# Sequence changes in a minibinder against a Hydrogenimonas thermophila nucleotidyltransferase domain

The target is the nucleotidyltransferase domain-containing protein of Hydrogenimonas thermophila.

Target sequence: MFYEKSRIYGTTKKLDIETLKKFFNDKRLSFVKVALLFGSRAEGKEHLRSDYDFALLMDEKADDGWGVKAKAYDLIGEIFDLDECDFDIVDLSCANSCIIDSIKDSFIILKGSEDEVSRVFTKYNK

Starting minibinder: SLREEVRRIVEEIEREADRRMARLDEKNAEKLKLRILYRARKALAEVLEEFEEEGEITEEEAKRIFEEVKERLLRVLDERIERVRRREEAEAQ

Modelled complex:
């Protein structure tokens, strides 16, 4: 445990689910309409260096001319105090069906109603 | 001056990219590019807004400078990512 804390670049900050939900409610992330956690941390299979895998549905009107995904990366990194190696973002508005299928097999809702999430997955079930 | 403020933003971005991308693979360098661009956008917008409010530049000039700096930053960052890609190719031999 001490060894891992002394290697800041070698371990990913631990954030529990309630903290992640709280952070996604930050007003600066209001453009994020749906946020899901998927991957190893949603499945309980994570290790100390596992990424946070976030799938986001974002309001495209929040684009400042530099891309809404860039905005999300910067703000999540700042608010959650995570480095770029610590998390990935999947944009739910343009994810392919293989990625969507992977996410809906095992996810945790961090932000958004179950109805909103269902509509995202129904759109890609065609 | 406005030119000095813009130069400071670009130089800080170059230093950060050089320092941080040295240890990243291409995937994470692309993620870092997105974070750096958004921070640069915020810094640039604040500088341009201040100069516009003071009457030093017009709204039209601010829009033009915003786009010019964006294009410059994209080139700077994409050059660094290309260096990362080449480094990874050499290490894979």
């Amino acid at each position: 445990m001490f060894y891992e804390k002394s290697r800041i670049y070698g371990t990913t900050k631990k954030l529990d689910i309630e903290t992640l939900k709280k952070f996604f409610n930050d007003k600066r992330l209001s453009f994020v309409k749906v946020a899901l956690l998927f991957g190893s941390r949603a499945e309980g299979k994570e290790h100390l260096r596992s990424d946070y895998d976030f799938a986001l549905l974002m309001d495209e009107k929040a684009d400042d001319g530099w891309g809404v995904k860039a905005k999300a990366y910067d703000l999540i990194g700042e608010i959650f105090d995570l480095d770029e190696c610590d998390f990935d973002i999947v944009d739910l508005s343009c994810a392919n069906s293989c990625i969507i299928d992977s996410i809906k097999d095992s996810f945790i809702i961090l932000k958004g109603s179950e109805d909103e999430v269902s509509r995202v997955f129904t759109k890609y079930n065609k | 001056s406005l030119r000095e403020e813009v130069r400071r933003i670009v130089e800080e971005i170059e230093r950060e990219a050089d320092r941080r991308m040295a240890r990243l693979d291409e995937k994470n360098a692309e993620k870092l590019k997105l974070r750096i661009l958004y921070r640069a956008r915020k810094a640039l917008a604040e500088v341009l807004e201040e100069f516009e409010e003071e009457g030093e530049i017009t709204e039209e000039e601010a829009k033009r400078i915003f786009e010019e700096v964006k294009e410059r930053l994209l080139r700077v960052l994409d050059e660094r990512i290309e260096r990362v890609r080449r480094r990874e190719e050499a290490e894979a031999q």

All structures and outcomes below come from a structural model, so they are plausible predictions that no measurement has confirmed.

## 1. Variant p.Lys31Tyr

With p.Lys31Tyr, in the binder's second helix, predicted affinity falls sharply. Lys31 lies against target Tyr73 and Glu84, donates hydrogen bonds to the backbone of Glu84 and Phe87, and forms a salt bridge with Asp88. The tyrosine variant cannot be placed reliably on the target, probably because a neutral ring cannot replace the ammonium group in this network. Lys31 stays.

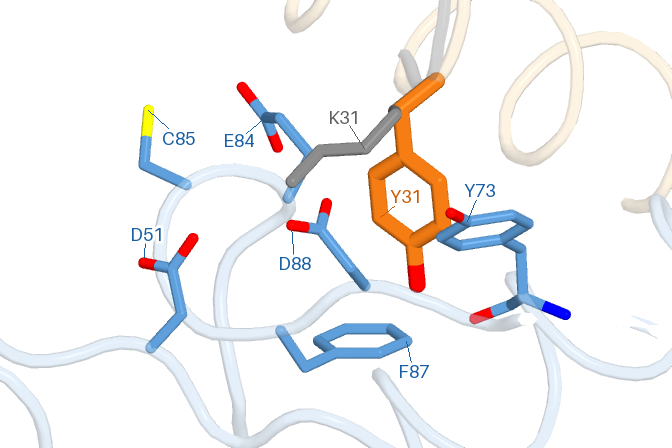
The p.Lys31Tyr variant overlaid on the earlier design's pose near target Tyr73, Glu84, Phe87 and Asp88, with the old side chain gray, the new one orange and target residues blue. Here and below, any dashes link polar atoms that lie close in one sampled model; the text follows the consensus of the predictions, so the two can differ.

## 2. Variant p.Phe66Met

The change p.Phe66Met, in the binder's third helix, makes computed binding go up substantially. Both side chains rest against Trp66, in a target loop, and binder Tyr38 now also reaches target Asp64. Removing a rigid ring may let the binder settle more comfortably around this loop. This variant becomes the best design so far.

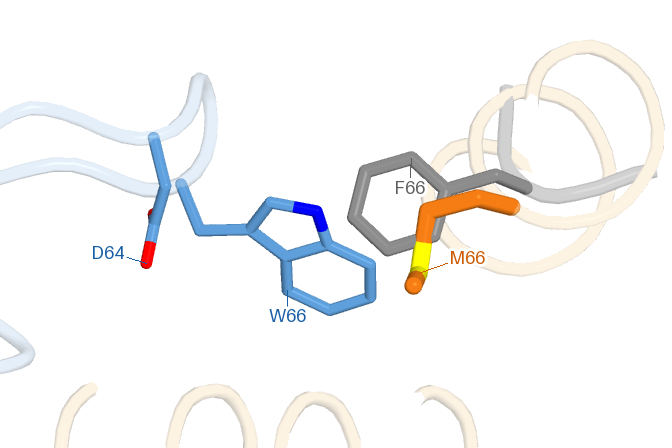
Binder p.Phe66Met beside target Asp64 and Trp66.

## 3. Variant p.Met66Ser

Predicted affinity is essentially unchanged by p.Met66Ser. The short serine only grazes target Trp66, and binder Tyr38 no longer packs against target Asp64. Since neither loss matters much, the earlier gain probably owes more to removing phenylalanine than to any particular methionine contact. Met66 is retained.

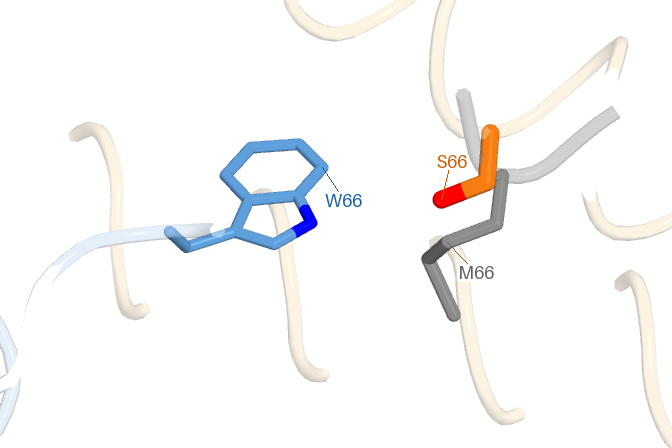
Binder p.Met66Ser beside target Trp66.

## 4. Variant p.Arg41Phe

Introducing p.Arg41Phe into the binder's second helix causes a large decrease in predicted affinity. Arg41 lies along target Asp64 and Trp66 and pairs its charge with Asp64. Phenylalanine still contacts both, as well as Gly65, but cannot form the salt bridge.

Elsewhere, binder Arg35 and Lys70 lose their hydrogen bonds to the backbone of target Leu82 and Gly65, respectively, and binder Lys42 loses its salt bridge with target Asp74. Packing alone appears insufficient here, and the change is dropped.

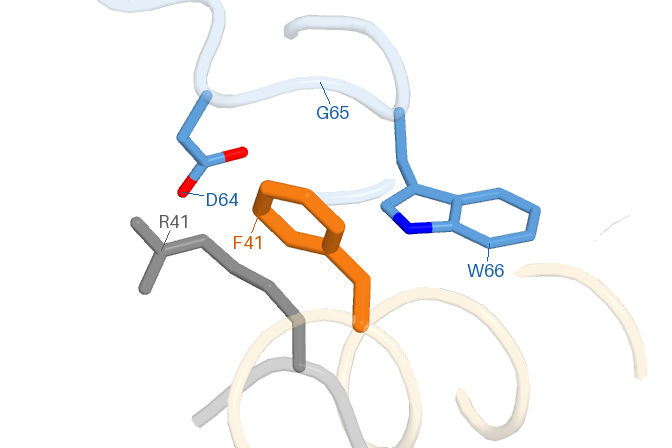
Binder p.Arg41Phe beside target Asp64, Gly65 and Trp66.

## 5. Variant p.Arg41Ala

Computed binding goes down steeply with p.Arg41Ala. Alanine keeps contact with target Trp66 but not Asp64, and the binder shifts on the target: its Arg35 gains packing and a salt bridge with target Asp74, while its Lys42 loses that pairing. A small side chain is thus no remedy, which points to the missing charge pair with Asp64 as the shared problem. Arg41 is kept.

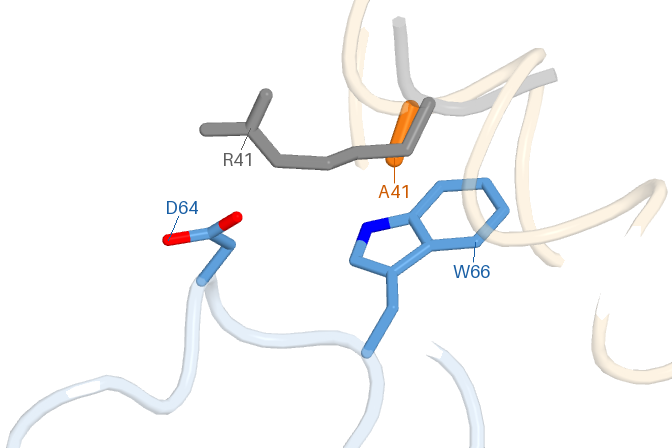
Binder p.Arg41Ala beside target Asp64 and Trp66.

## 6. Variant p.Lys70Met

For p.Lys70Met, in the binder's third helix, predicted affinity falls markedly. Lys70 rests on target Trp66 and hydrogen-bonds to the backbone of Gly65. Methionine offers a similar flexible chain without the charged donor, and the model finds no dependable arrangement for the complex. The lysine's tip therefore seems important, and Lys70 remains.

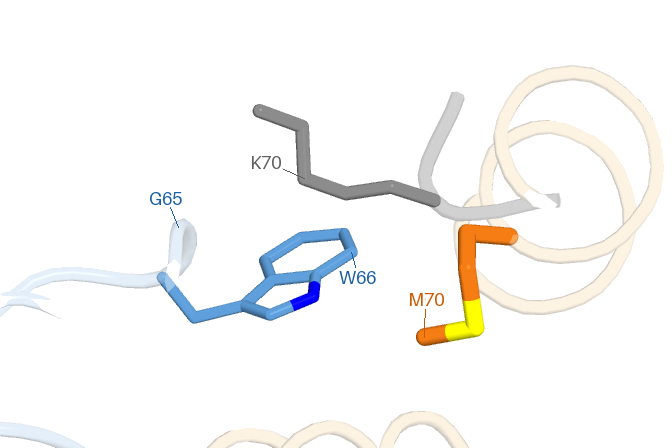
Binder p.Lys70Met beside target Gly65 and Trp66.

## 7. Variant p.Ile9Asn

The change p.Ile9Asn, in the binder's first helix, leaves computed binding about level. Neither the hydrophobic isoleucine nor the polar asparagine makes lasting contact with the target, which likely explains the indifference. Ile9 stays.

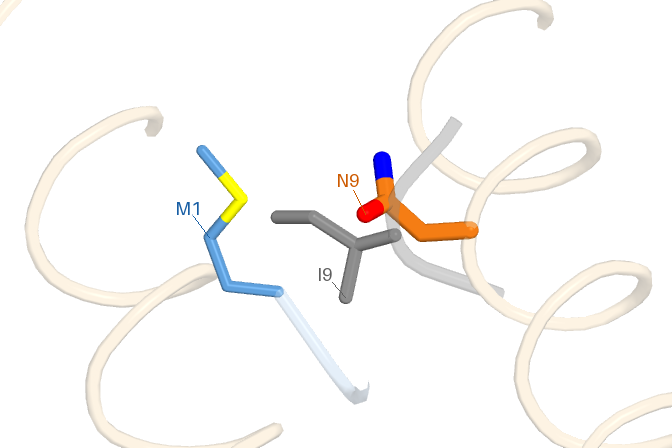
Binder p.Ile9Asn, shown with target Met1.

## 8. Variant p.Lys42Arg

With p.Lys42Arg, in the binder's second helix, predicted affinity holds steady. In the best design so far, Lys42 forms salt bridges with Asp74 and Glu78 on a target helix, and arginine reproduces them. Either long, positive side chain appears to suit this acidic patch. The change is not adopted.

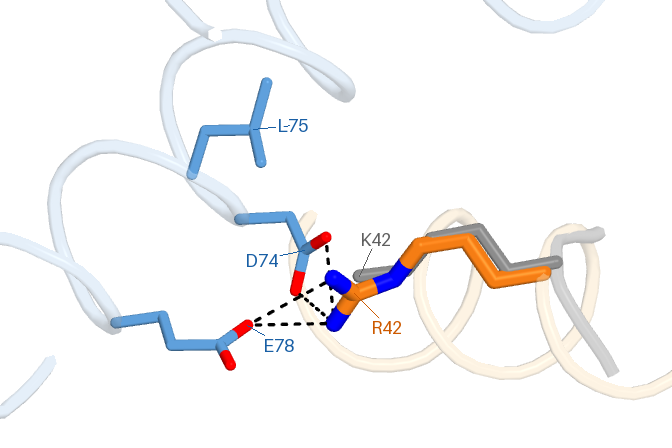
Binder p.Lys42Arg beside target Asp74, Leu75 and Glu78.

## 9. Variant p.Ala43Asp

Computed binding hardly moves with p.Ala43Asp. Although position 43 follows Lys42 in the binder's second helix, neither alanine nor aspartate engages the target consistently. The added negative charge is presumably far enough from the target's carboxylates to be tolerated. Ala43 is retained.

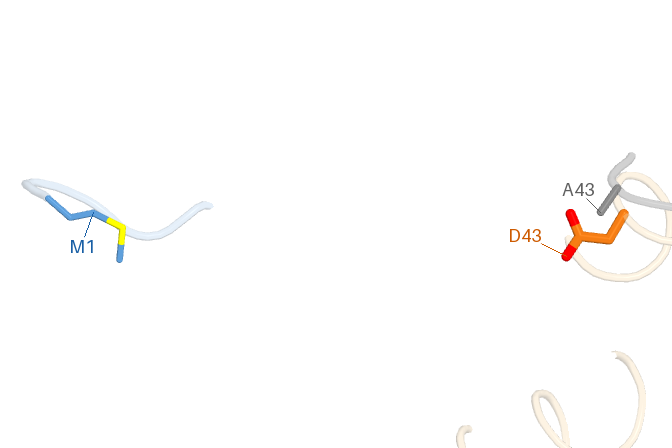
Binder p.Ala43Asp, shown with target Met1.

## 10. Variant p.Arg39Phe

Predicted affinity decreases with p.Arg39Phe, in the binder's second helix. Arg39, which pairs with target Asp74 in the starting design, lies against target Phe2 in the best design so far. Phenylalanine gives up that contact and only brushes Asp74. Losing both the packing and a positive charge near an acidic surface may account for the decline. Arg39 stays.

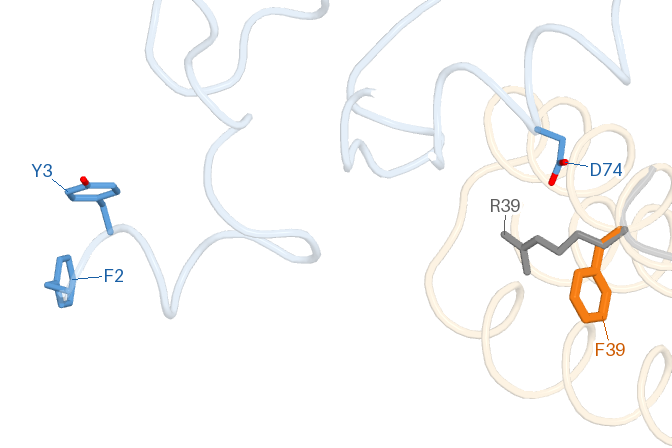
Binder p.Arg39Phe with target Phe2, Tyr3 and Asp74.

## 11. Variant p.Arg41Val

The change p.Arg41Val makes computed binding go down by a wide margin, and the variant's placement on the target is uncertain. Short, branched valine can supply neither arginine's reach along target Trp66 nor its salt bridge to Asp64. Aromatic, small and branched replacements all lack that charge, supporting the inference that it anchors the binder. Arg41 remains.

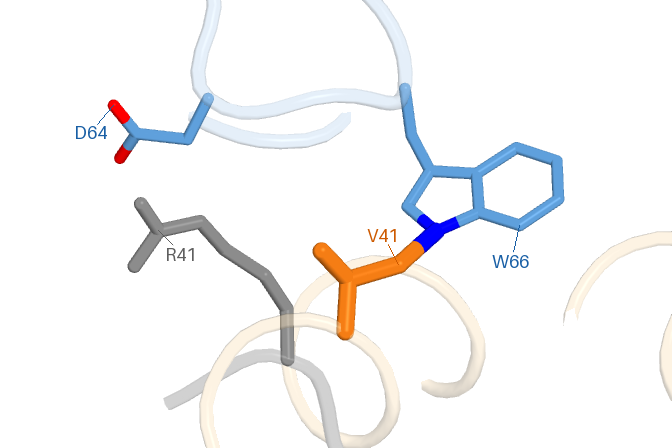
Binder p.Arg41Val beside target Asp64 and Trp66.

## 12. Variant p.Lys70Tyr

With p.Lys70Tyr, predicted affinity falls a long way. Tyrosine still contacts target Trp66, but its hydroxyl does not take over the hydrogen bond to the Gly65 backbone.

Other contacts rearrange. Binder Tyr38 loses its packing and hydrogen bond with target Asp64, whose backbone now bonds to binder Arg41. Binder Arg35 exchanges its bond to the target Leu82 backbone for packing and a salt bridge with Asp74. These new contacts evidently do not compensate, and the change is discarded.

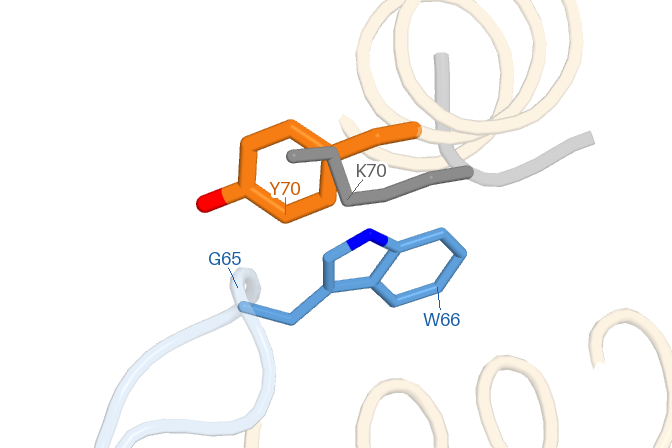
Binder p.Lys70Tyr beside target Gly65 and Trp66.

## 13. Variant p.Lys70Ala

A large decrease in predicted affinity follows p.Lys70Ala. Alanine touches target Trp66 but cannot bond to Gly65. Binder Met66 loses contact with Trp66, and binder Arg35 replaces Lys42 as the partner of target Asp74. Methionine, tyrosine and alanine differ widely in shape, so the likeliest common cause is the missing ammonium group and its backbone hydrogen bond. Lys70 is kept.

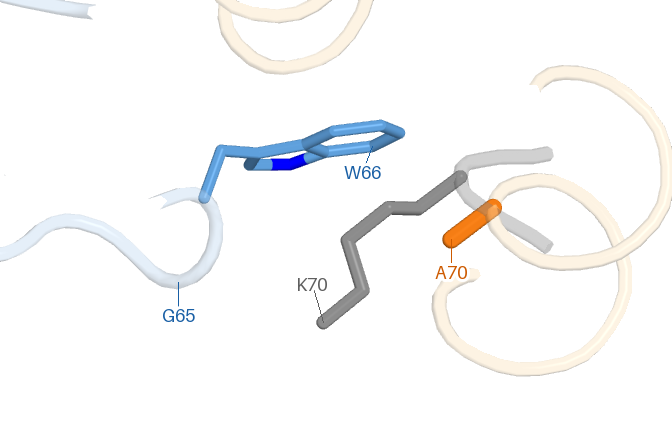
Binder p.Lys70Ala beside target Gly65 and Trp66.

## 14. Variant p.Leu37Phe

Predicted affinity rises strongly with p.Leu37Phe, in the binder's second helix. Both leucine and phenylalanine pack against target Trp66, so the contacts alone do not explain the gain. A broad aromatic ring may cover the indole more fully, and no polar bond is sacrificed to introduce it. Phe37 joins Met66 in the best design so far.

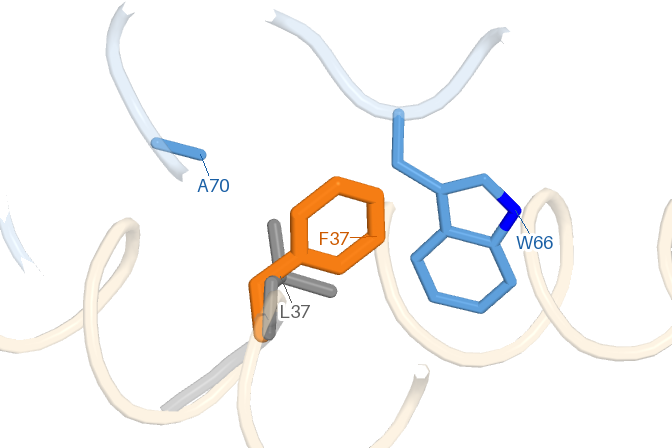
Binder p.Leu37Phe beside target Trp66 and Ala70.

## 15. Variant p.Arg35Ala

Computed binding goes up with p.Arg35Ala, in the binder's second helix. Arg35 contacts target Tyr73, Gly77 and Glu84, hydrogen-bonds to the Leu82 backbone and forms a salt bridge with Glu84. Alanine keeps only the packing against Tyr73 and Glu84. Binder Leu24 gains contact with target Cys85, while binder Lys31 and Leu32 stop packing against Glu84.

The lost polar bonds would not suggest an improvement. Possibly they do not repay the cost of confining and desolvating arginine, whereas helix-favoring alanine fits easily. Ala35 is carried forward.

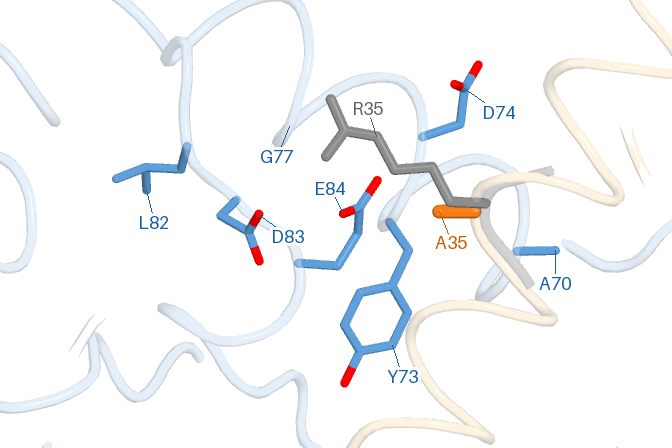
Binder p.Arg35Ala beside target Tyr73, Gly77, Leu82 and Glu84.

## 16. Variant p.Asp25Glu

The change p.Asp25Glu, in a binder loop, has no appreciable effect on predicted affinity. It lengthens the side chain while preserving its charge, and neither residue has a persistent partner on the target. Asp25 stays.

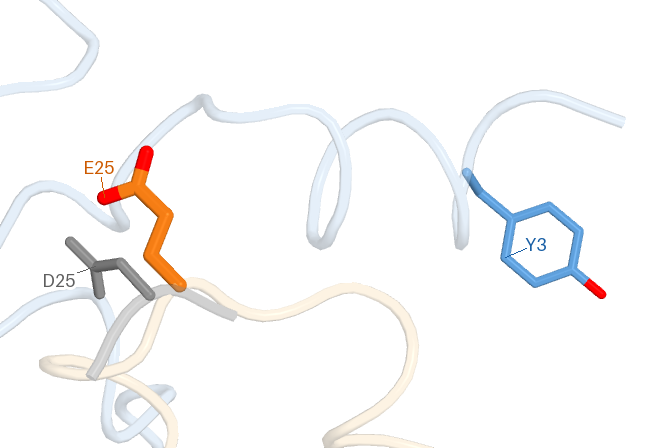
Binder p.Asp25Glu, shown with target Tyr3.

## The best design and what the target favors

The best design overall combines p.Phe66Met, p.Leu37Phe and p.Arg35Ala. Its interface is modelled with confidence, and its predicted affinity is far above that of the starting design.

Final sequence: SLREEVRRIVEEIEREADRRMARLDEKNAEKLKLAIFYRARKALAEVLEEFEEEGEITEEEAKRIMEEVKERLLRVLDERIERVRRREEAEAQ

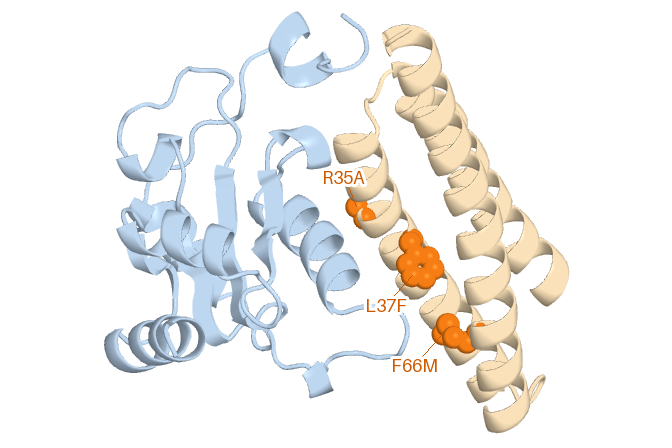
The whole final complex, with the target pale blue, the binder pale orange and side chains that differ from the start as orange spheres.

The predictions favor long, positive side chains at binder positions 31, 41 and 70. Lys31 engages target Asp88 and the backbone of Glu84 and Phe87, Arg41 pairs with target Asp64, and Lys70 bonds to the target Gly65 backbone. Every neutral replacement tried at these positions sharply lowers computed binding and is best avoided. Arginine is also preferred to phenylalanine at position 39, while lysine and arginine serve equally at position 42, facing target Asp74 and Glu78.

Around target Trp66, the predictions favor phenylalanine over leucine at binder position 37, but methionine or serine over phenylalanine at position 66. Beside target Tyr73 and Glu84, they favor alanine over arginine at position 35, so not every salt bridge is worth keeping. Binder Leu34, Tyr38 and Leu73 add packing, and Arg20 and Lys27 add salt bridges, although their importance is untested. The changes tried away from the interface, at positions 9, 25 and 43, offer no predicted benefit.